Designing a minibinder against MraZ

The target is the transcriptional regulator MraZ from Caldicellulosiruptor saccharolyticus.

Target sequence: MLIGEYKHVVDNKGRVTLPSKFREELGEKFILTKGLDNCLFGYSLKEWAVLEEKLKKLPLTSKDARAFLRFFFAGACECEVDKQGRILIPQNLREYANLQKEVFIIGVMTRIEIWSEENWQREMADESLSVEKIAQKMEELGI

Starting binder: SDEEVREAIRDFARGLARGELTAEILERLIRALKRFVEEYPFGYALLRYFVPKDEKDPEVAEVYGNLREIFRSERDFERFIALLERALARLRAR

Backbone model:
């Protein structure tokens, strides 16, 4: 449903134009929140409702689950797409994702993600020595 | 459950550090991780919060550190699952 990678610019006031394909899928209003890797996640109101129902299943007796829910929902806001197809990204979200000028807006099936150029390039280039370290230990055990 | 995931991670990390990995430990970890990711949105990233803290054994603590880094990336999580499945298959073939 949501697919593709687009490069756009956030202006001095925190506004960015959404790709037209994403505007059609997200609607006039959608939810923007903190992503998991210093990026932002965007959901249509319909997809947000589905996500909320799944997250309600997290055990509220868990300190870790409550910490995640506070992080994710306290940062969430409803964004409105203006007549020029732009949204205003709140300052707290821009600071969290280090959004300055050039950004990448990508479609990931049920959501969009908004990344700073720096963080997106780091994410795409990331190599995991951690998987290799575990693999080496397992190889030493003959497995 | 949350405790099941924590115990599976703890047993894996201790088993790896001590050279005592069994098929049961790997199977429990694979099952717990896959179930968690399937049930919860962003499950791979949530798993970071289930890696034990304040570990006194430096070799176990090193494994926990590696797991936290693996759980930062969906790509690394998938690579880790594949690694565990291959290891389980090797143990079962013995």
């Amino acid at each position: 449903m949501l697919i593709g990678e687009y490069k756009h610019v956030v202006d001095n006031k925190g506004r960015v134009t959404l790709p037209s394909k994403f505007r059609e899928e997200l609607g006039e209003k959608f939810i923007l929140t903190k992503g998991l890797d210093n990026c932002l996640f965007g959901y249509s109101l319909k997809e947000w409702a589905v996500l909320e129902e799944k997250l309600k299943k997290l055990p509220l007796t868990s300190k870790d689950a409550r910490a995640f829910l506070r992080f994710f929902f306290a940062g969430a806001c409803e964004c409105e797409v203006d007549k020029q197809g732009r949204i205003l990204i709140p300052q707290n979200l821009r600071e969290y994702a280090n959004l300055q000028k050039e950004v990448f807006i990508i479609g990931v099936m049920t959501r969009i993600e908004i990344w700073s150029e720096e963080n997106w390039q780091r994410e795409m280039a990331d190599e995991s020595l951690s998987v290799e370290k575990i693999a080496q230990k397992m190889e030493e055990l003959g497995i | 459950s949350d405790e099941e995931v924590r115990e599976a991670i703890r047993d894996f990390a201790r088993g790896l550090a001590r050279g005592e990995l069994t098929a049961e430990i790997l199977e429990r970890l694979i099952r717990a991780l896959k179930r968690f990711v399937e049930e919860y949105p962003f499950g791979y990233a949530l798993l970071r919060y289930f890696v034990p803290k304040d570990e006194k054994d430096p070799e176990v603590a090193e494994v926990y550190g590696n797991l936290r880094e693996i759980f930062r990336s969906e790509r690394d999580f998938e690579r880790f699952i594949a690694l565990l499945e291959r290891a389980l298959a090797r143990l079962r073939a013995r």

All structures and outcomes here are computed, and none has been measured in the laboratory.

1. Binder L21 touches target M138 and I143, L46 touches target F68, and I70 touches target S130 and V131. What do L21I, L46M and I70V do together? The prediction hardly moves, so the starting design stays. M46 adds target L58, I21 loses M138, and V70 keeps the same partners, suggesting an even trade among similar hydrophobic groups.

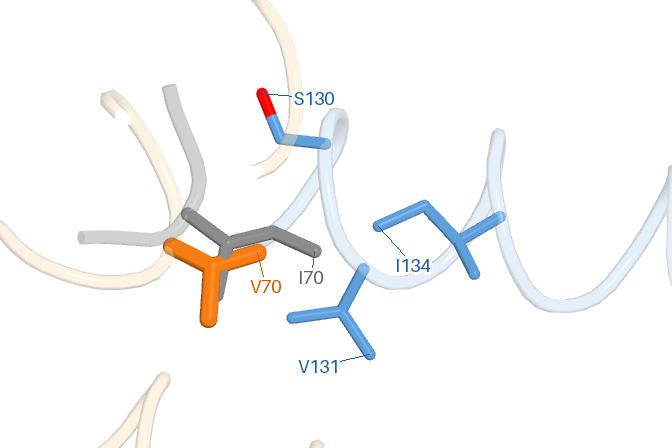
I70V beside target S130, V131 and I134, with the old side chain gray, the new one orange and target residues blue, as in all close-ups. In every panel, a dashed line is a polar contact in that particular model; the text follows the consensus of the predictions, so the two can differ.

2. Binder L67 lies against target I134 and R79 against target V131, while E59 has no lasting partner. How does a candidate with E59I, L67D and R79Y fare? It comes out behind in the prediction, with no reliable placement on the target. A carboxylate beside hydrophobic I134 is a plausible cause, though untested alone.

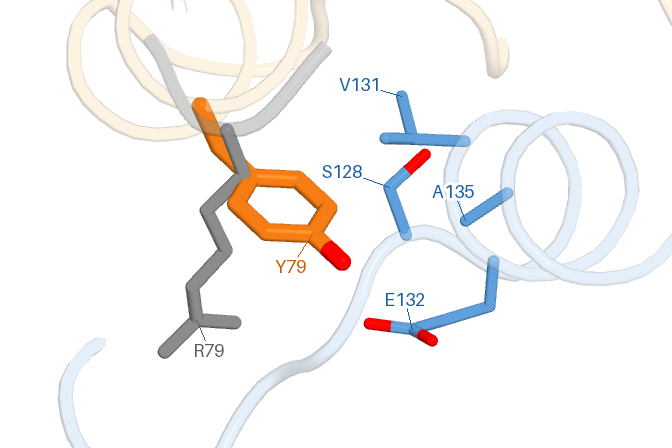
R79Y near target S128, V131, E132 and A135.

3. Binder G19 grazes target L141, R75 grazes target D126, and Y44 makes no regular contact. Do G19A, Y44F and R75F matter? Predicted affinity is essentially unchanged. A19 still only grazes L141 and neither phenylalanine finds a partner, so these positions seem peripheral.

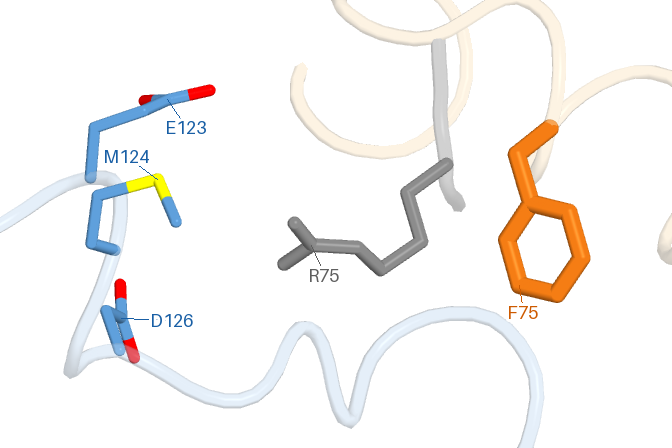
R75F near target E123, M124 and D126.

4. Binder F42 sits among target L36, F41, L51 and F72, I70 meets target S130 and V131, and D76 hydrogen-bonds to target S128 near acidic D126. What follows from F42Y, I70L and D76K? The candidate comes out roughly level and is not kept. Its placement is uncertain, so the tie is weak evidence that these mutations are tolerated.

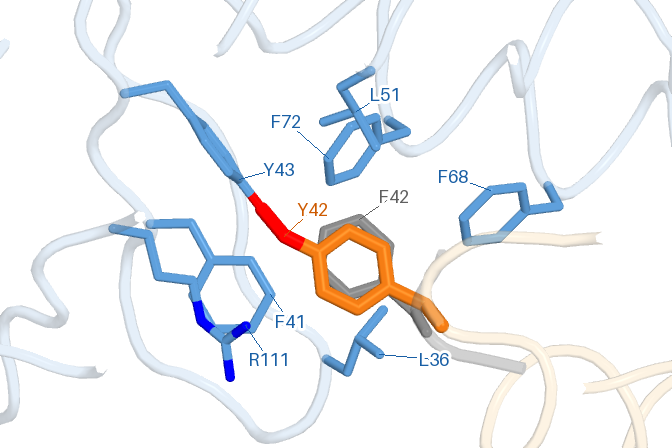
F42Y among target L36, F41, L51, F68 and F72.

5. Binder Y40 rests on target K57 and L58. What does the larger ring of Y40W change? Affinity is expected to stay about the same. W40 touches the same residues, and salt bridges appearing elsewhere bring no evident benefit. Either aromatic seems to serve.

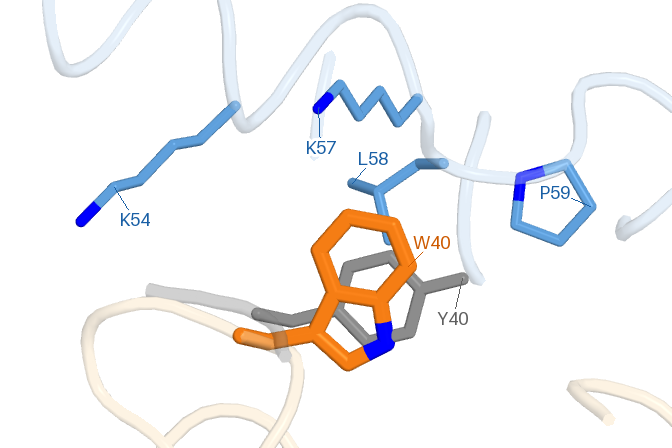
Y40W beside target K57 and L58.

6. Binder L21 meets target M138 and I143, R72 brushes target D37, and D76 sits by target D126, S128 and V131. What about L21I, R72L and D76L? The prediction is a draw. I21 trades M138 for L141, and L72 stays marginal. L76 lies against S128 and V131, shedding both a charge repulsion and a hydrogen bond, which may cancel.

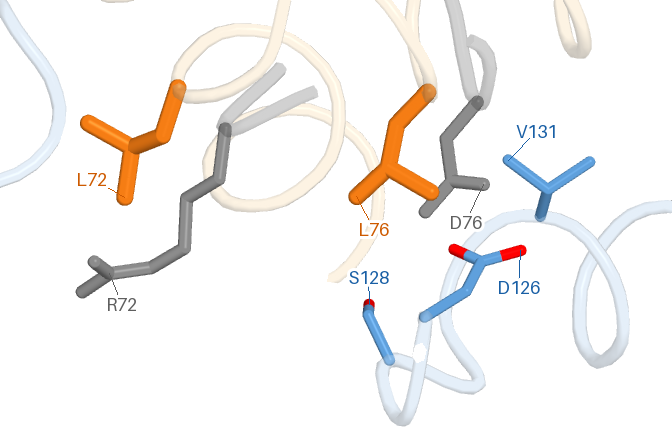
D76L and R72L, with target D126, S128 and V131.

7. Binder D2 touches target P59 and hydrogen-bonds to S62, D76 bonds to target S128, and R94 to the backbone of target L141 and G142. How do D2E, D76E and R94Q compare? They leave predicted affinity much as it was. Those hydrogen bonds all disappear, hinting that they contribute little, and E76 still has an acidic neighbor, now target E132.

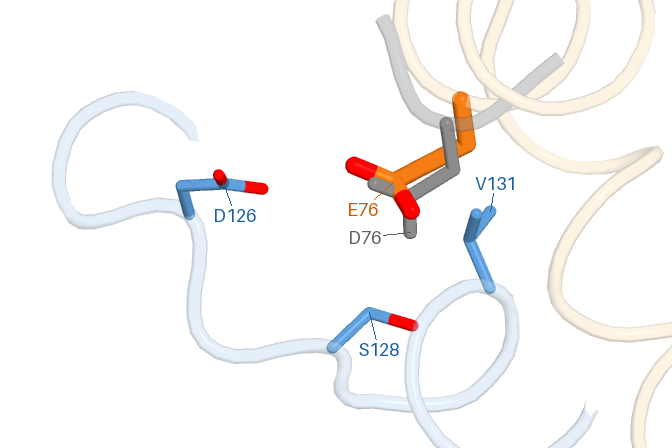
D76E near target D126, S128 and V131.

8. Binder A45, in the third helix, touches only target L36. What happens with A45W? It is expected to enhance affinity and becomes the best design so far. The tryptophan contacts target L36, F68 and F71 and hydrogen-bonds to the L36 backbone. It probably fills a hydrophobic space that alanine leaves open, with its ring NH available as a donor. As the only mutation, it earns the credit.

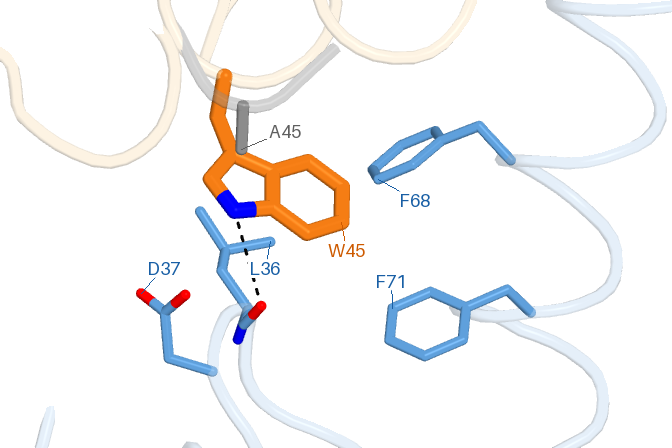
A45W among target L36, D37, F68 and F71.

9. Binder G19 skims target L141, I70 meets target S130 and V131, and L91 meets target I143. With W45 in place, what do G19M, I70F and L91M bring? The candidate falls behind in the prediction and is dropped. M19 reaches target E140 and L141, F70 adds I134, and M91 keeps I143, but binder D2 and Y49 lose contacts. The added bulk may shift the binder unfavorably.

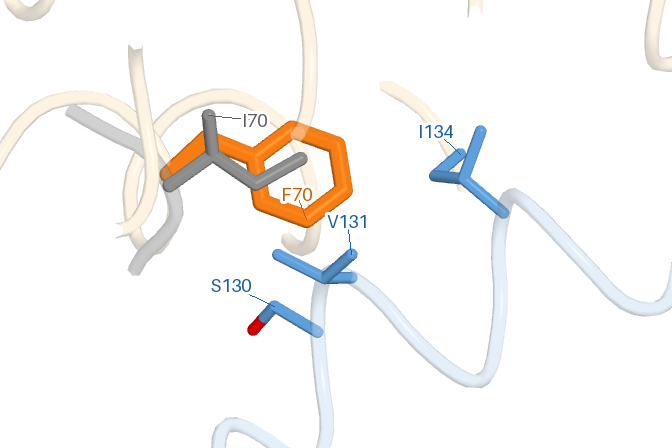
I70F beside target S130, V131 and I134.

10. Binder L21 touches target M138 and I143, P41 touches target L51, K54 and L55, and W45 touches target L36, F68 and F71. What is the effect of L21M, P41W and W45E? They are expected to reduce affinity sharply, and no dependable pose emerges. Glutamate likely suits the hydrophobic site poorly, though replacing the rigid loop proline could also contribute.

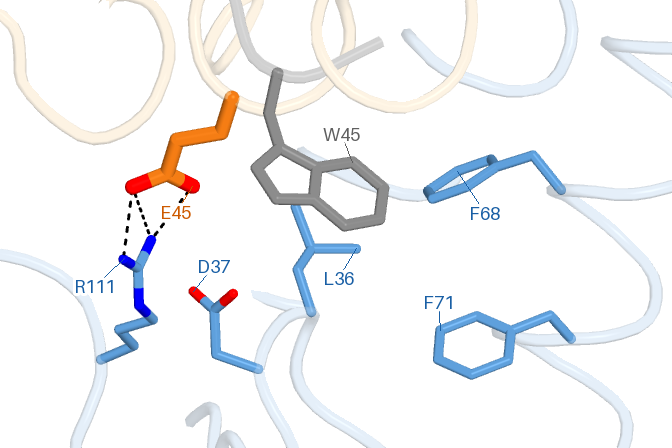
W45E among target L36, D37, F68, F71 and R111.

11. In the best design so far, binder D2 hydrogen-bonds to target S62. How does D2F do alone? The prediction shows no real difference, and it is not kept. F2 lies against target P59 and S62 while binder L46 loses target L58, so new packing may merely offset what is lost.

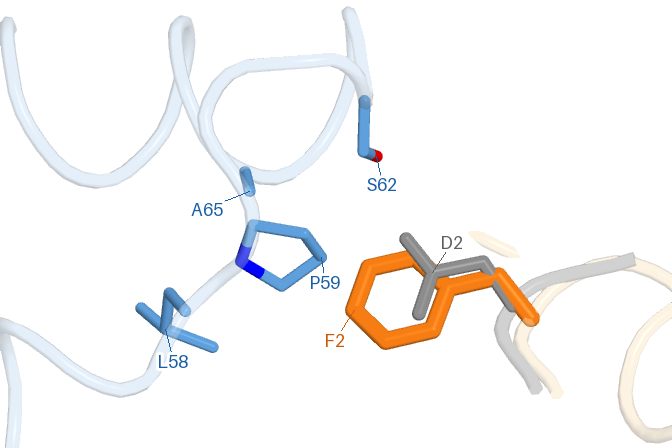
D2F near target L58, P59, S62 and A65.

12. Binder N66 lies along target S130, K133 and I134. Where does N66W land? It finishes level in the prediction. W66 also reaches target K137, but binder L67 loses I134, so the ring may be redistributing contact more than adding it.

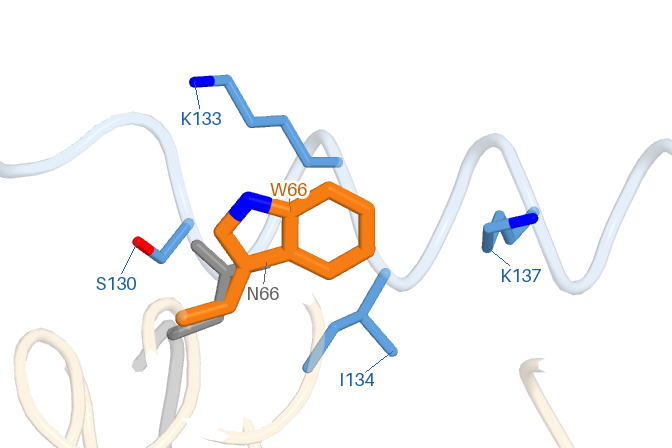
N66W beside target S130, K133, I134 and K137.

13. Binder F12 brushes target I134, F42 nestles among target L36, F41, L51 and F72, and E62 forms a salt bridge with target K137. What comes of F12L, F42H and E62N? Predicted affinity drops, and the placement is unreliable. Polar histidine in a hydrophobic pocket and removal of the charge pair are both plausible causes.

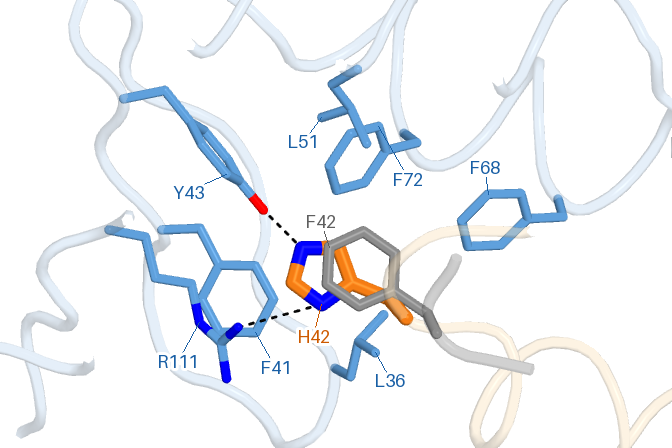
F42H among target L36, F41, L51, F68 and F72.

14. Binder F50 touches target D64, I70 touches target S130 and V131, and D76 now touches only V131. How do F50L, I70T and D76R perform? This candidate comes out ahead in the prediction, and all three are carried forward. L50 has no lasting contact, but T70 hydrogen-bonds to S130, and R76 forms a salt bridge with target D126 and a hydrogen bond to S128. Matching this polar, acidic stretch probably helps, although no mutation is isolated and the earlier candidate with K76 showed no gain.

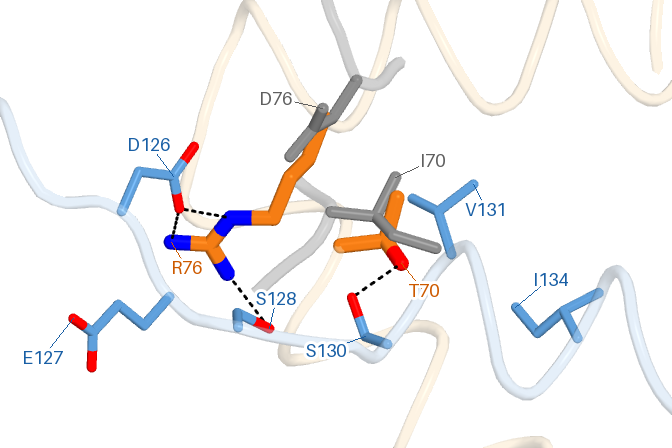
D76R and I70T near target D126, S128, S130 and V131.

15. Binder D2 now only skims target P59 and S62, L46 touches target F68, and F80 touches target I134. What do D2F, L46I and F80V yield? They are expected to enhance affinity greatly, giving a new best design so far. F2 spreads across target L58, P59, S62, D64 and A65, I46 adds L58, and V80 makes only light contact. Since D2F alone was neutral earlier, the gain seems to need the other changes, perhaps because they let the binder settle differently.

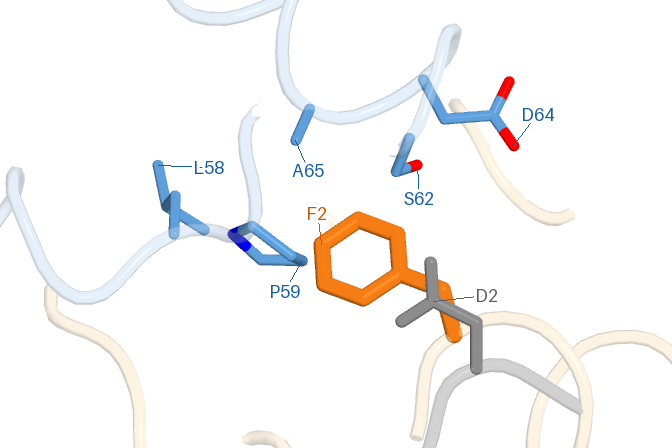
D2F against target L58, P59, S62, D64 and A65.

16. Binder R6 forms a salt bridge with target D64, R72 brushes target D37 and N38, and R90 rests on target I143. What happens with R6S, R72M and R90M? The candidate comes out far behind in the prediction. S6 has no partner, while M72 still brushes D37 and M90 keeps I143. The lost salt bridge is the likeliest cause, though binder L21 and L84 also lose contacts.

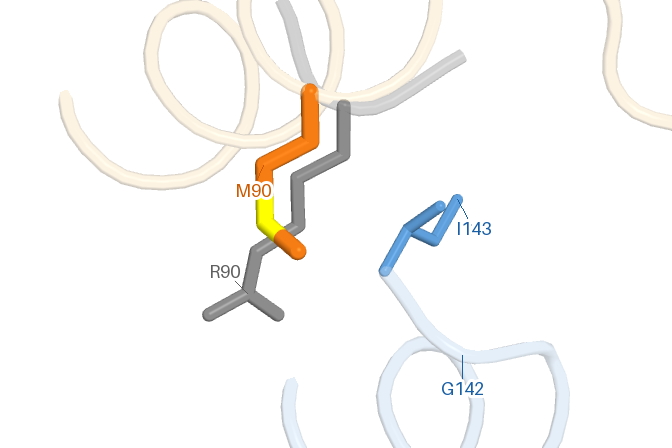
R90M beside target G142 and I143.

17. Binder R6 pairs with target D64, L16 lies on target K137 and M138, and R94 grazes the target's C-terminus. How do R6D, L16G and R94G fare? A large loss of affinity is predicted, with no trustworthy pose. D6 would face a like charge, and G16 would remove packing and could weaken the first helix.

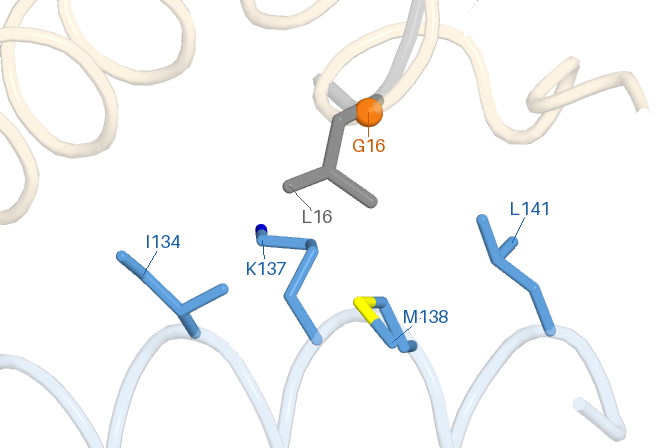
L16G near target I134, K137, M138 and L141.

18. Binder F2 covers the patch around target P59, F12 skims target I134 and M138, and P41 meets target L51, K54 and L55. What results from F2V, F12Y and P41Q? The prediction puts this candidate far behind, without a convincing placement. Valine probably cannot span the patch, and glutamine may suit the leucines poorly, but the effects cannot be separated.

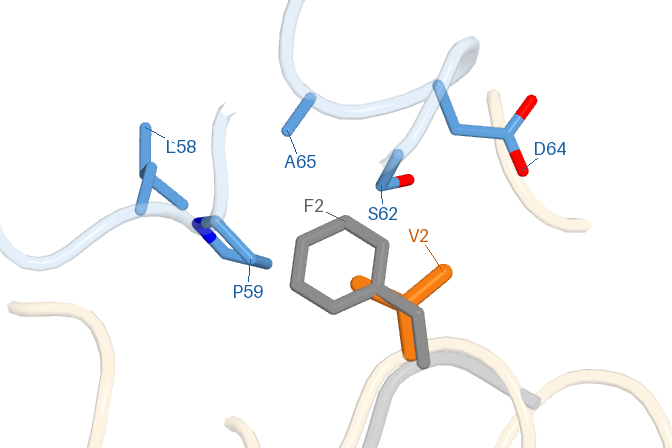
F2V, with the variant laid onto the earlier design's pose, near target L58, P59, S62, D64 and A65.

The best design overall is candidate 15, which carries D2F, A45W, L46I, F50L, I70T, D76R and F80V. It comes out far ahead of the start, with a confidently predicted interface.

Final binder: SFEEVREAIRDFARGLARGELTAEILERLIRALKRFVEEYPFGYWILRYLVPKDEKDPEVAEVYGNLRETFRSERRFERVIALLERALARLRAR

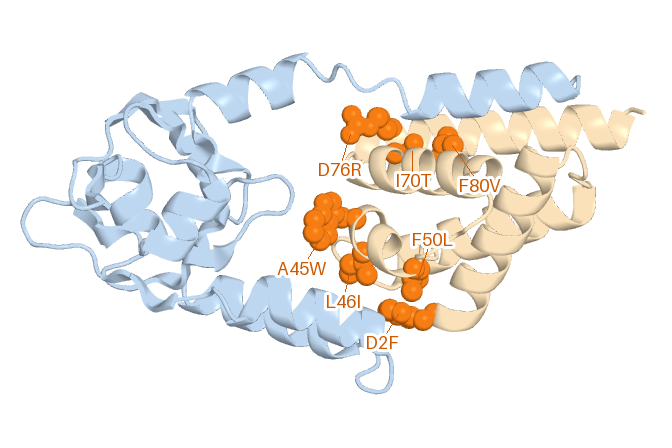
The final complex, with the target pale blue, the binder pale orange and side chains that differ from the start as orange spheres.

The predictions favor hydrophobic coverage of the target surface around L36, L51, F68, F71 and F72. Tryptophan at binder position 45 has the clearest support, alongside P41, F42, an aromatic at 40 and an aliphatic at 46. Binder F2 covers the region around target P59, though its apparent benefit depends on context. Nonpolar side chains at binder 16, 21, 67, 83 and 91 cover the target's stretch from I134 to I143.

At the polar edges, the predictions favor binder R6 against target D64, T70 against S130 and R76 against D126, on evidence from combined mutations. They argue against charged or polar groups at binder 41, 42, 45 and 67, giving up R6, and stripping the side chain from 16, again from mutations made in groups. Extra bulk alone at 40 or 66 brings no predicted gain.